Biochemist: The target is an HPt (histidine-containing phosphotransfer) domain-containing protein from Ruminobacter: MLIDKKELMFFLGDLGPEVLPSLIDVYLSDSENTIQKITDAVASGDYVSLAREVHTLKGVGSTYGATRIRELAVELDGRFKKGEELSELKSEIMQLIEVIRATNVEMRQIQSDVLEGKPV

The starting nanobody is: EVQVVESGGGLVQPGGSLRLSCAASGFTTSFSTAFVGWYRQAPGNQHERVAIIVKGDKTYYPDSVKGRFTISRDNAKNTGYLQMNSLKSEDTAVYYCATLEFPPGGRFYIYWGQGTQVTVSS

Computed backbone of the complex, before any changes:
Amino acid sequence: MLIDKKELMFFLGDLGPEVLPSLIDVYLSDSENTIQKITDAVASGDYVSLAREVHTLKGVGSTYGATRIRELAVELDGRFKKGEELSELKSEIMQLIEVIRATNVEMRQIQSDVLEGKPV
Amino acid sequence: EVQVVESGGGLVQPGGSLRLSCAASGFTTSFSTAFVGWYRQAPGNQHERVAIIVKGDKTYYPDSVKGRFTISRDNAKNTGYLQMNSLKSEDTAVYYCATLEFPPGGRFYIYWGQGTQVTVSS
Repeated sequence: MLIDKKELMFFLGDLGPEVLPSLIDVYLSDSENTIQKITDAVASGDYVSLAREVHTLKGVGSTYGATRIRELAVELDGRFKKGEELSELKSEIMQLIEVIRATNVEMRQIQSDVLEGKPV
Repeated sequence: EVQVVESGGGLVQPGGSLRLSCAASGFTTSFSTAFVGWYRQAPGNQHERVAIIVKGDKTYYPDSVKGRFTISRDNAKNTGYLQMNSLKSEDTAVYYCATLEFPPGGRFYIYWGQGTQVTVSS
């Protein structure tokens, strides 16, 4: 499970699950933009932009219960702060992109379940 | 800091109407992408969702108020509204506005107002 539903629902609190389809729309739109920005930053060697996007993913992971994204983002953020070379990080960055894509599939399923009235 | 303030509550007879306002200030992003929700709490009860409006002005209501209550918003004024018609004694509660903000940084934030009392009494 790439999304910890208990963390997500705890964070929502009294708002309840009916907000999830709209929340997930925002998540998916931001996710696509983030993948594109990471891809472009790797291609251009833009270390600063790449580090910024990875740092943002720490917040995304904590807020939405995306535990694998959070773990990878925390690890990579630490390696950026140590000044590790982009060439040494590329494989882990590609893994992060693949985990983001896999998490999007799970988010689409959660959205579909809520719209069909299924429990989260 | 974001602030959310409800107004428009009061005492009204059954069958009457009230219009609640939810004024938001301090948002760092566009209100047009915000979530606005109205919730109510009677003594001894949990919060009950009354109405929500989301991006694209899609609205949702529980059966208990459907057809009687209408949520709307004015994005230029950063204000949400709840029009309440055909009020019943069962509608008596403190009404709370909640908003969501999606600033840059990948997080979302939930803001609650302090509530406005609605009393429906003959």

Structural biologist: All structures and binding outcomes here are predictions, with no measurements behind them.

Biochemist: What is the expected outcome of F108M in the binder, relative to the start?

Structural biologist: Binding is likely much impaired. In CDR3, F108 nestles among target F11, L12, L23, T63 and Y64, whereas the methionine variant has no reliable docking position. This largely hydrophobic patch seems to prefer a broad, rigid ring to a flexible chain.

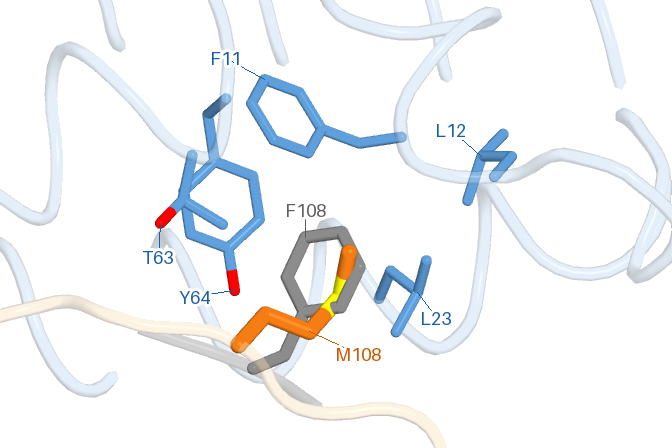
F108M beside target F11, L12, L23, T63 and Y64, with the old side chain gray, the new one orange and target residues blue. Only one of the repeated predictions is pictured each time, with dashes for its possible hydrogen bonds; the description keeps to bonds found in a majority of the models.

Biochemist: Is F102L enhancing, neutral or detrimental for affinity?

Structural biologist: Detrimental, as modelled. Leucine at this CDR3 position still meets target L23 and V26, but probably covers that helical surface less fully than phenylalanine.

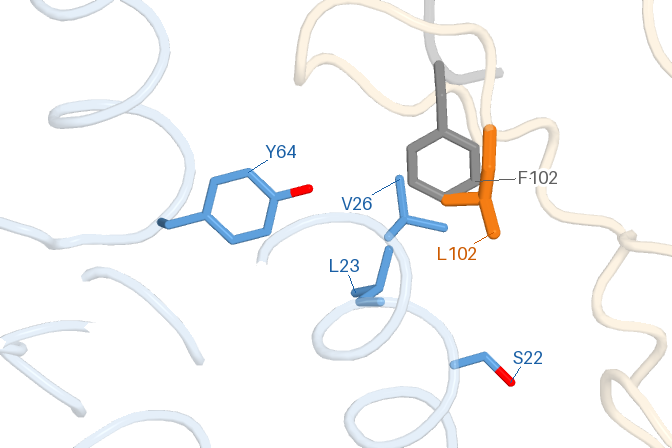
F102L beside target S22, L23, V26 and Y64.

Biochemist: Does P103V+F108M make the binder less sticky?

Structural biologist: Yes, it is predicted to be less sticky. CDR3 position 103 makes no lasting contact either way. M108 keeps target F11 and L23 but loses L12, T63 and Y64, while binder R107 leaves target G59. The setback is milder than with F108M alone, perhaps because removing proline lets the loop adjust.

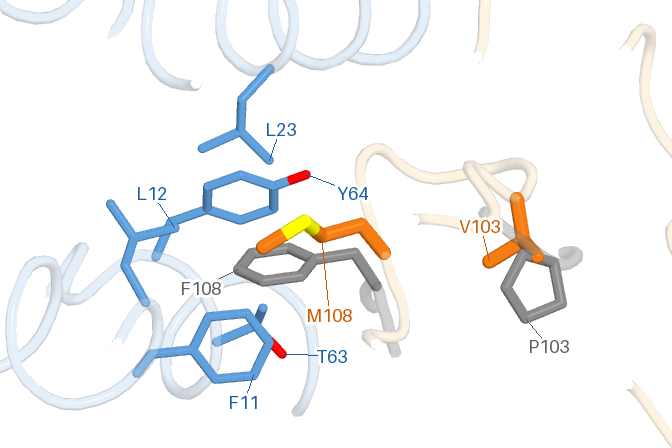
P103V+F108M with target F11, L12, L23, T63 and Y64.

Biochemist: Is F108I tolerated without loss of affinity?

Structural biologist: No, predicted affinity falls sharply. The ring's contacts give way to an uncertain placement of the whole binder. Isoleucine is hydrophobic too, so the patch apparently needs shape and reach as well.

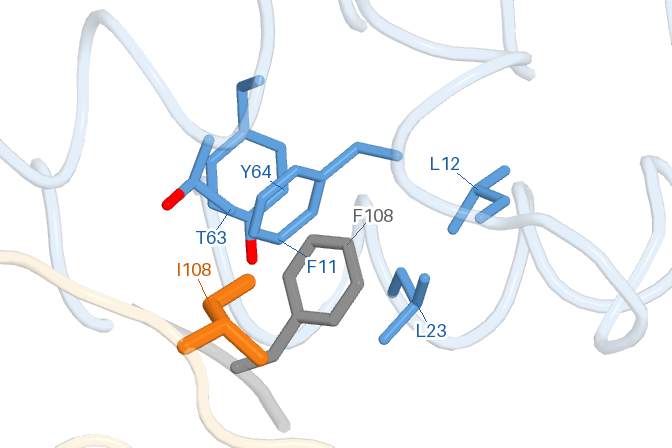
F108I beside target F11, L12, L23, T63 and Y64.

Biochemist: Verdict on F102W?

Structural biologist: Detrimental in the prediction. Tryptophan retains target L23 and V26, but binder F35 in CDR1 loses target L15. The larger ring may nudge the binder out of its fit.

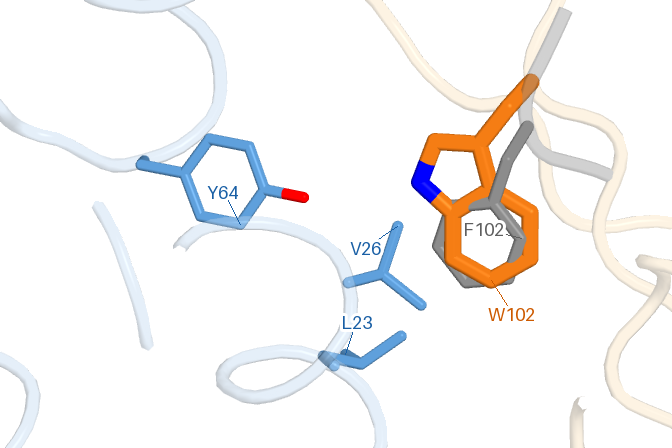
F102W beside target L23, V26 and Y64.

Biochemist: How should I52V+F102R compare with the best design so far?

Structural biologist: Likely far worse. Originally, I52 in CDR2 rests against target E18, and F102 against target L23 and V26; the variant cannot be placed with confidence. A charge facing those nonpolar residues is a plausible cause, though neither swap is tested alone.

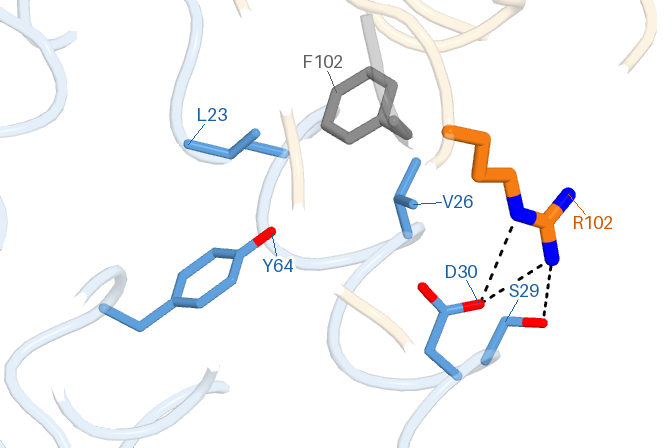
F102R beside target L23, V26, S29, D30 and Y64.

Biochemist: How would you classify R107N+I110V?

Structural biologist: As detrimental to computed affinity. In CDR3, position 107 trades contact with target G59 for a hydrogen bond to T63. V110 still touches target L15, but binder F35 no longer does. Thinner coverage of that leucine may outweigh the new bond.

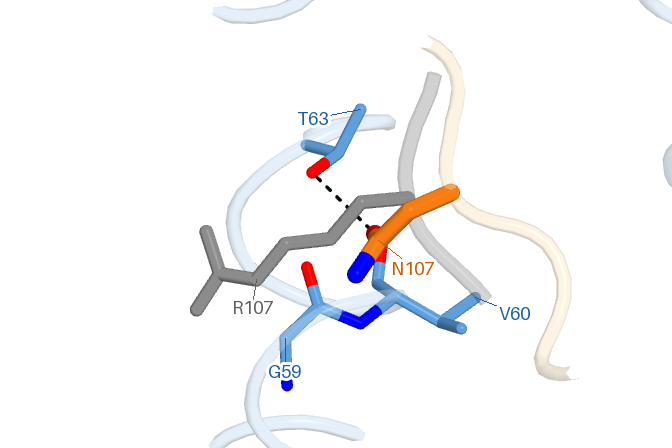
R107N beside target G59, V60 and T63.

Biochemist: With F108L, does the binder become less sticky?

Structural biologist: Yes, far less, by prediction. No dependable binding arrangement emerges. Leucine presumably cannot reproduce the flat ring's fit against target F11 and Y64.

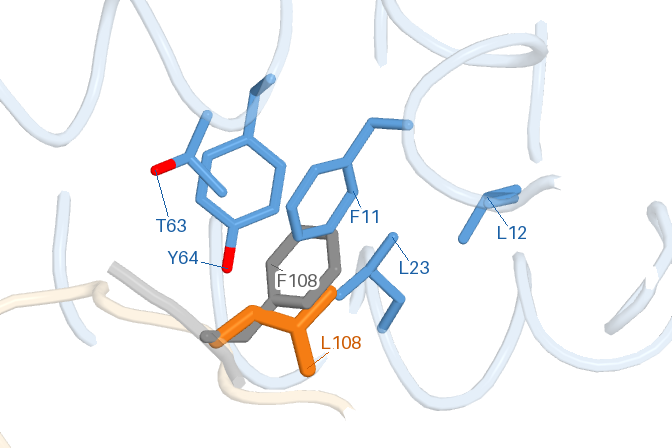
F108L beside target F11, L12, L23, T63 and Y64.

Biochemist: Can the binder take V54G without losing affinity?

Structural biologist: Yes, expected affinity is about unchanged. This CDR2 position lets go of target S22, binder F35 loses target L15, and framework H47 loses its hydrogen bond to target D14. Those contacts appear dispensable here, so losing the F35 contact may not explain the earlier setbacks. With no gain, the swap is not kept.

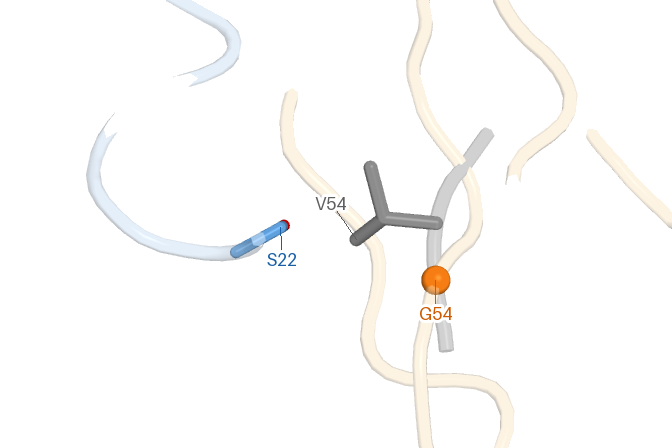
V54G beside target S22.

Biochemist: Your verdict on F35Y+R107H?

Structural biologist: Predicted to be detrimental. Y35 holds target V19 but loses L15, and binder V54 leaves target S22. Meanwhile, H107 adds target V60 to G59, and the binder's G106 backbone gains hydrogen bonds to target D30 and Y64. These mixed changes don't clearly explain the decline.

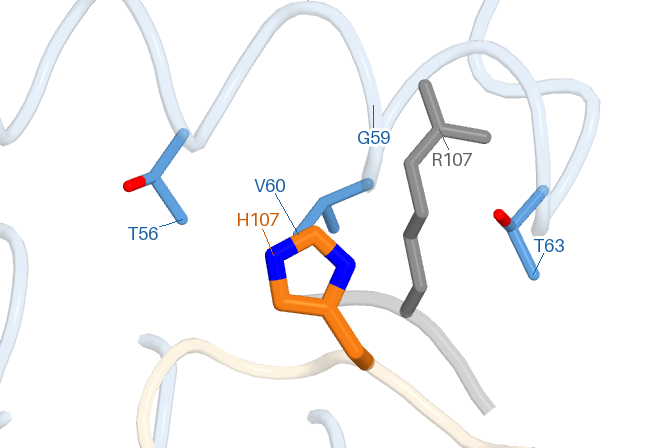
R107H beside target T56, G59, V60 and T63.

Biochemist: What outcome is expected for F108D?

Structural biologist: Binding is likely greatly impaired, and no convincing complex forms. Burying a carboxylate where the ring meets target F11, L12 and L23 would probably be costly. The start remains the best design so far.

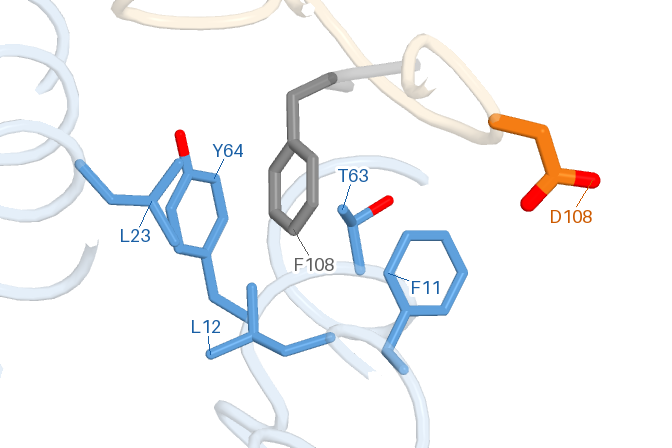
F108D laid onto the earlier design's pose, with target F11, L12, L23, T63 and Y64.

Biochemist: Is G106L+R107K enhancing, neutral or detrimental?

Structural biologist: Enhancing, as modelled, and both swaps carry forward. G106 in CDR3 only grazes the target, whereas leucine settles against target Y27, D30, S31 and L57, with a backbone hydrogen bond to D30. K107 gives up target G59 and makes only faint contacts. The binder shifts, and its F35 leaves target L15 while gaining S22, L23 and V26. Leucine plausibly fills unused space against the helices, though this step alone cannot separate the swaps.

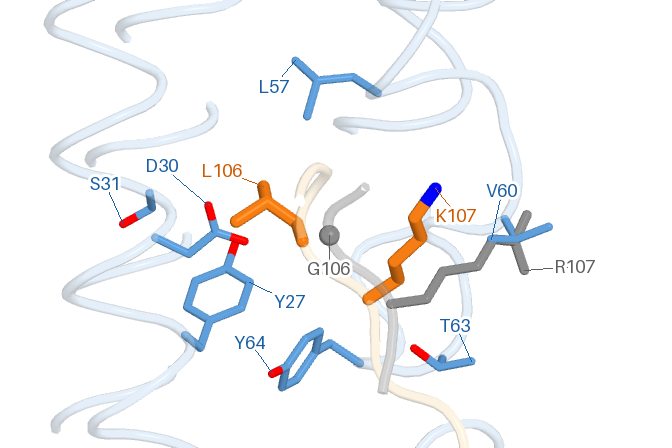
G106L+R107K with target Y27, D30, S31, L57, V60, T63 and Y64.

Biochemist: Does Y60F+F108M make that design less sticky?

Structural biologist: Yes, predicted binding is much weaker. CDR2 position 60 loses its slight touch on target S22. M108 keeps target L23, T63 and Y64 and exchanges L12 for F11, while binder F35 loses target V26. The earlier F108M result points to the missing ring, although Y60F may contribute.

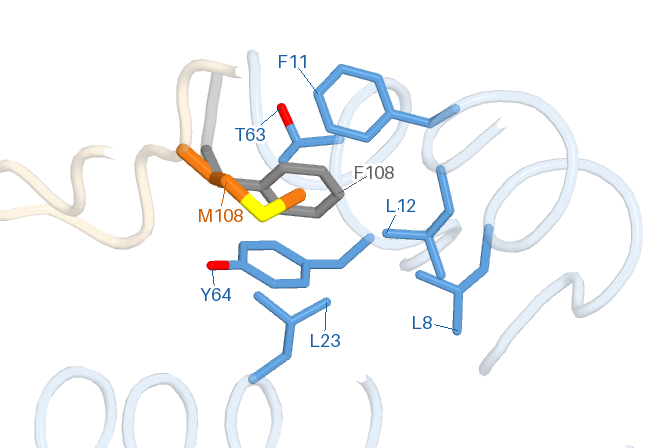
F108M beside target L8, F11, L12, L23, T63 and Y64.

Biochemist: Is F108G tolerated without loss of affinity?

Structural biologist: No, the computed loss is large. Glycine merely brushes target F11 and T63, probably leaving the patch unfilled. The binder shifts: its F35 trades target V26 for L15, its L100 reaches target F11, and its L106 loses target Y27 and S31.

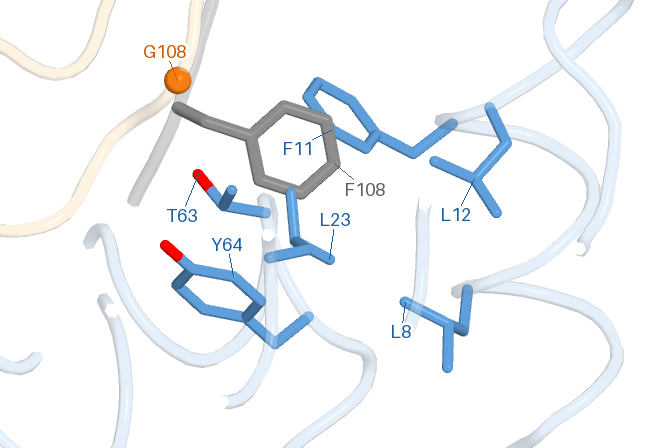
F108G beside target L8, F11, L12, L23, T63 and Y64.

Biochemist: Verdict on L106Y+K107I?

Structural biologist: Neutral by prediction, so neither is kept. Y106 loses target L57 but adds T56, V60 and Y64, with new hydrogen bonds involving target D30, S31, T34 and Y64. I107 hardly engages. Binder L100 and F102 gain target V19 and S22 respectively, but F35 loses target S22, L23 and V26. Gains and losses may cancel, especially as polar groups must shed water to bond.

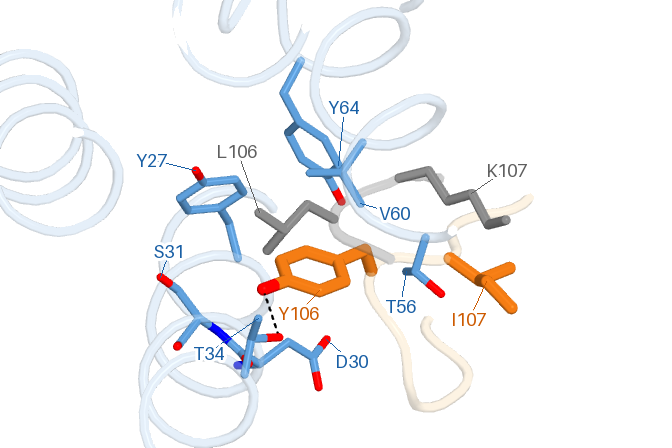
L106Y+K107I with target Y27, D30, S31, T34, T56, V60 and Y64.

Biochemist: How should G105Y fare against the best design so far?

Structural biologist: Likely much worse. This CDR3 glycine skims target D30, T56 and L57. Tyrosine leans on T56, but binder F35 loses target S22, L23 and V26. The loop may need glycine's small size or backbone freedom to sit properly.

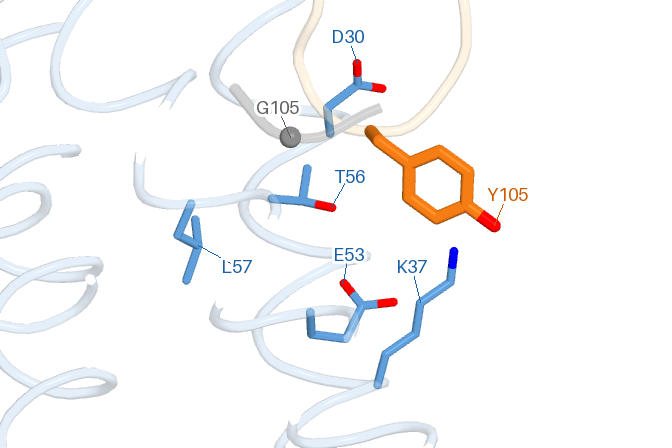
G105Y beside target D30, K37, E53, T56 and L57.

Biochemist: How would you classify K107R?

Structural biologist: Neutral for predicted affinity, so lysine stays. Both side chains lightly touch target D30, T63 and Y64, and arginine also grazes T56 and G59. Since restoring arginine changes little, the earlier gain appears to come from G106L.

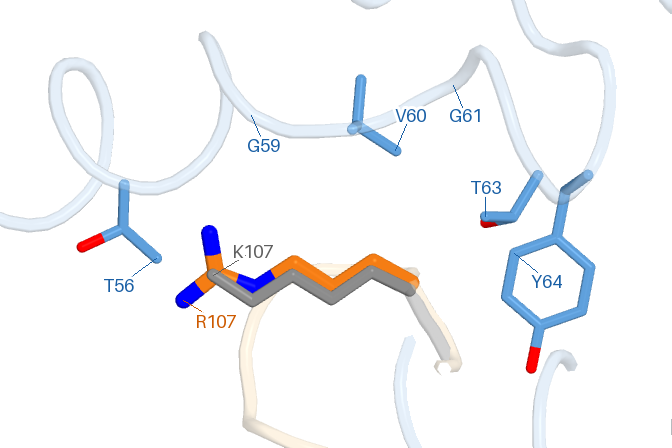
K107R beside target T56, G59, V60, G61, T63 and Y64.

Biochemist: Does L100V make the binder less sticky?

Structural biologist: No, it is predicted to be stickier, and the swap is kept. L100 in CDR3 presses on target L15, while valine scarcely reaches L15 and L23. Elsewhere, binder F108 gains target S62, and binder Y109 meets target G61 and hydrogen-bonds to the V60 backbone, though framework H47 loses its packing against target D14. The shorter side chain may let CDR3 settle closer to the target loop around G61.

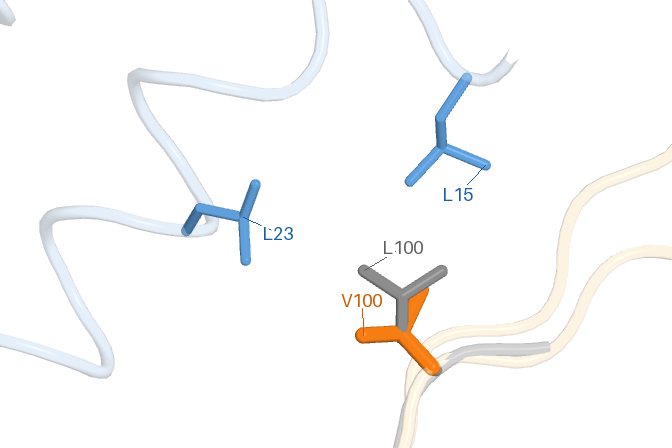
L100V beside target L15 and L23.

Biochemist: Which design is best overall?

Structural biologist: The one carrying L100V+G106L+R107K, which is predicted to be far better than the start and has a confidently modelled interface: EVQVVESGGGLVQPGGSLRLSCAASGFTTSFSTAFVGWYRQAPGNQHERVAIIVKGDKTYYPDSVKGRFTISRDNAKNTGYLQMNSLKSEDTAVYYCATVEFPPGLKFYIYWGQGTQVTVSS

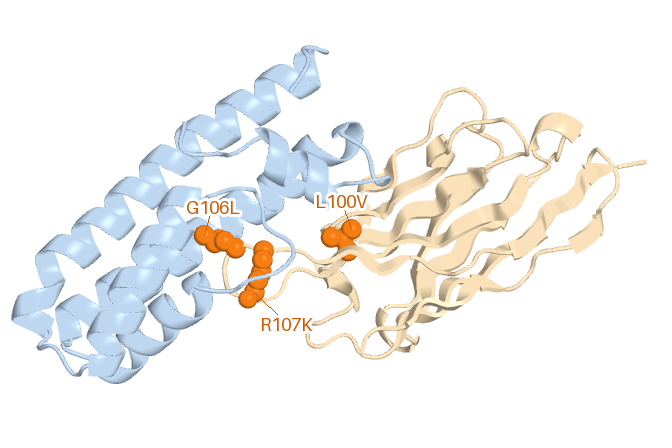
The final complex, with the target pale blue, the binder pale orange and the side chains of L100V+G106L+R107K as orange spheres.

Biochemist: What does this target want from a binder?

Structural biologist: The predictions favor a hydrophobic CDR3 anchored by F108, whose ring lies among target L8, F11, L12, L23, T63 and Y64. They prefer phenylalanine over leucine or tryptophan at binder position 102, and a substantial side chain such as leucine at 106, against target Y27, D30, S31 and L57. Smaller residues suit the binder nearby: valine at 100 and glycine at 105. Either lysine or arginine serves at 107.

Around that core, binder F35 covers the target helix from V19 to V26, Y109 bonds to the target's V60 backbone, and binder Y39, I110 and W112 surround target L15, though none of these binder positions is tested alone. The predictions argue against replacing the ring at 108 with an aliphatic, tiny or charged residue, against bulk at 105, and probably against charge at 102. They favor a well-seated loop over simply adding contacts.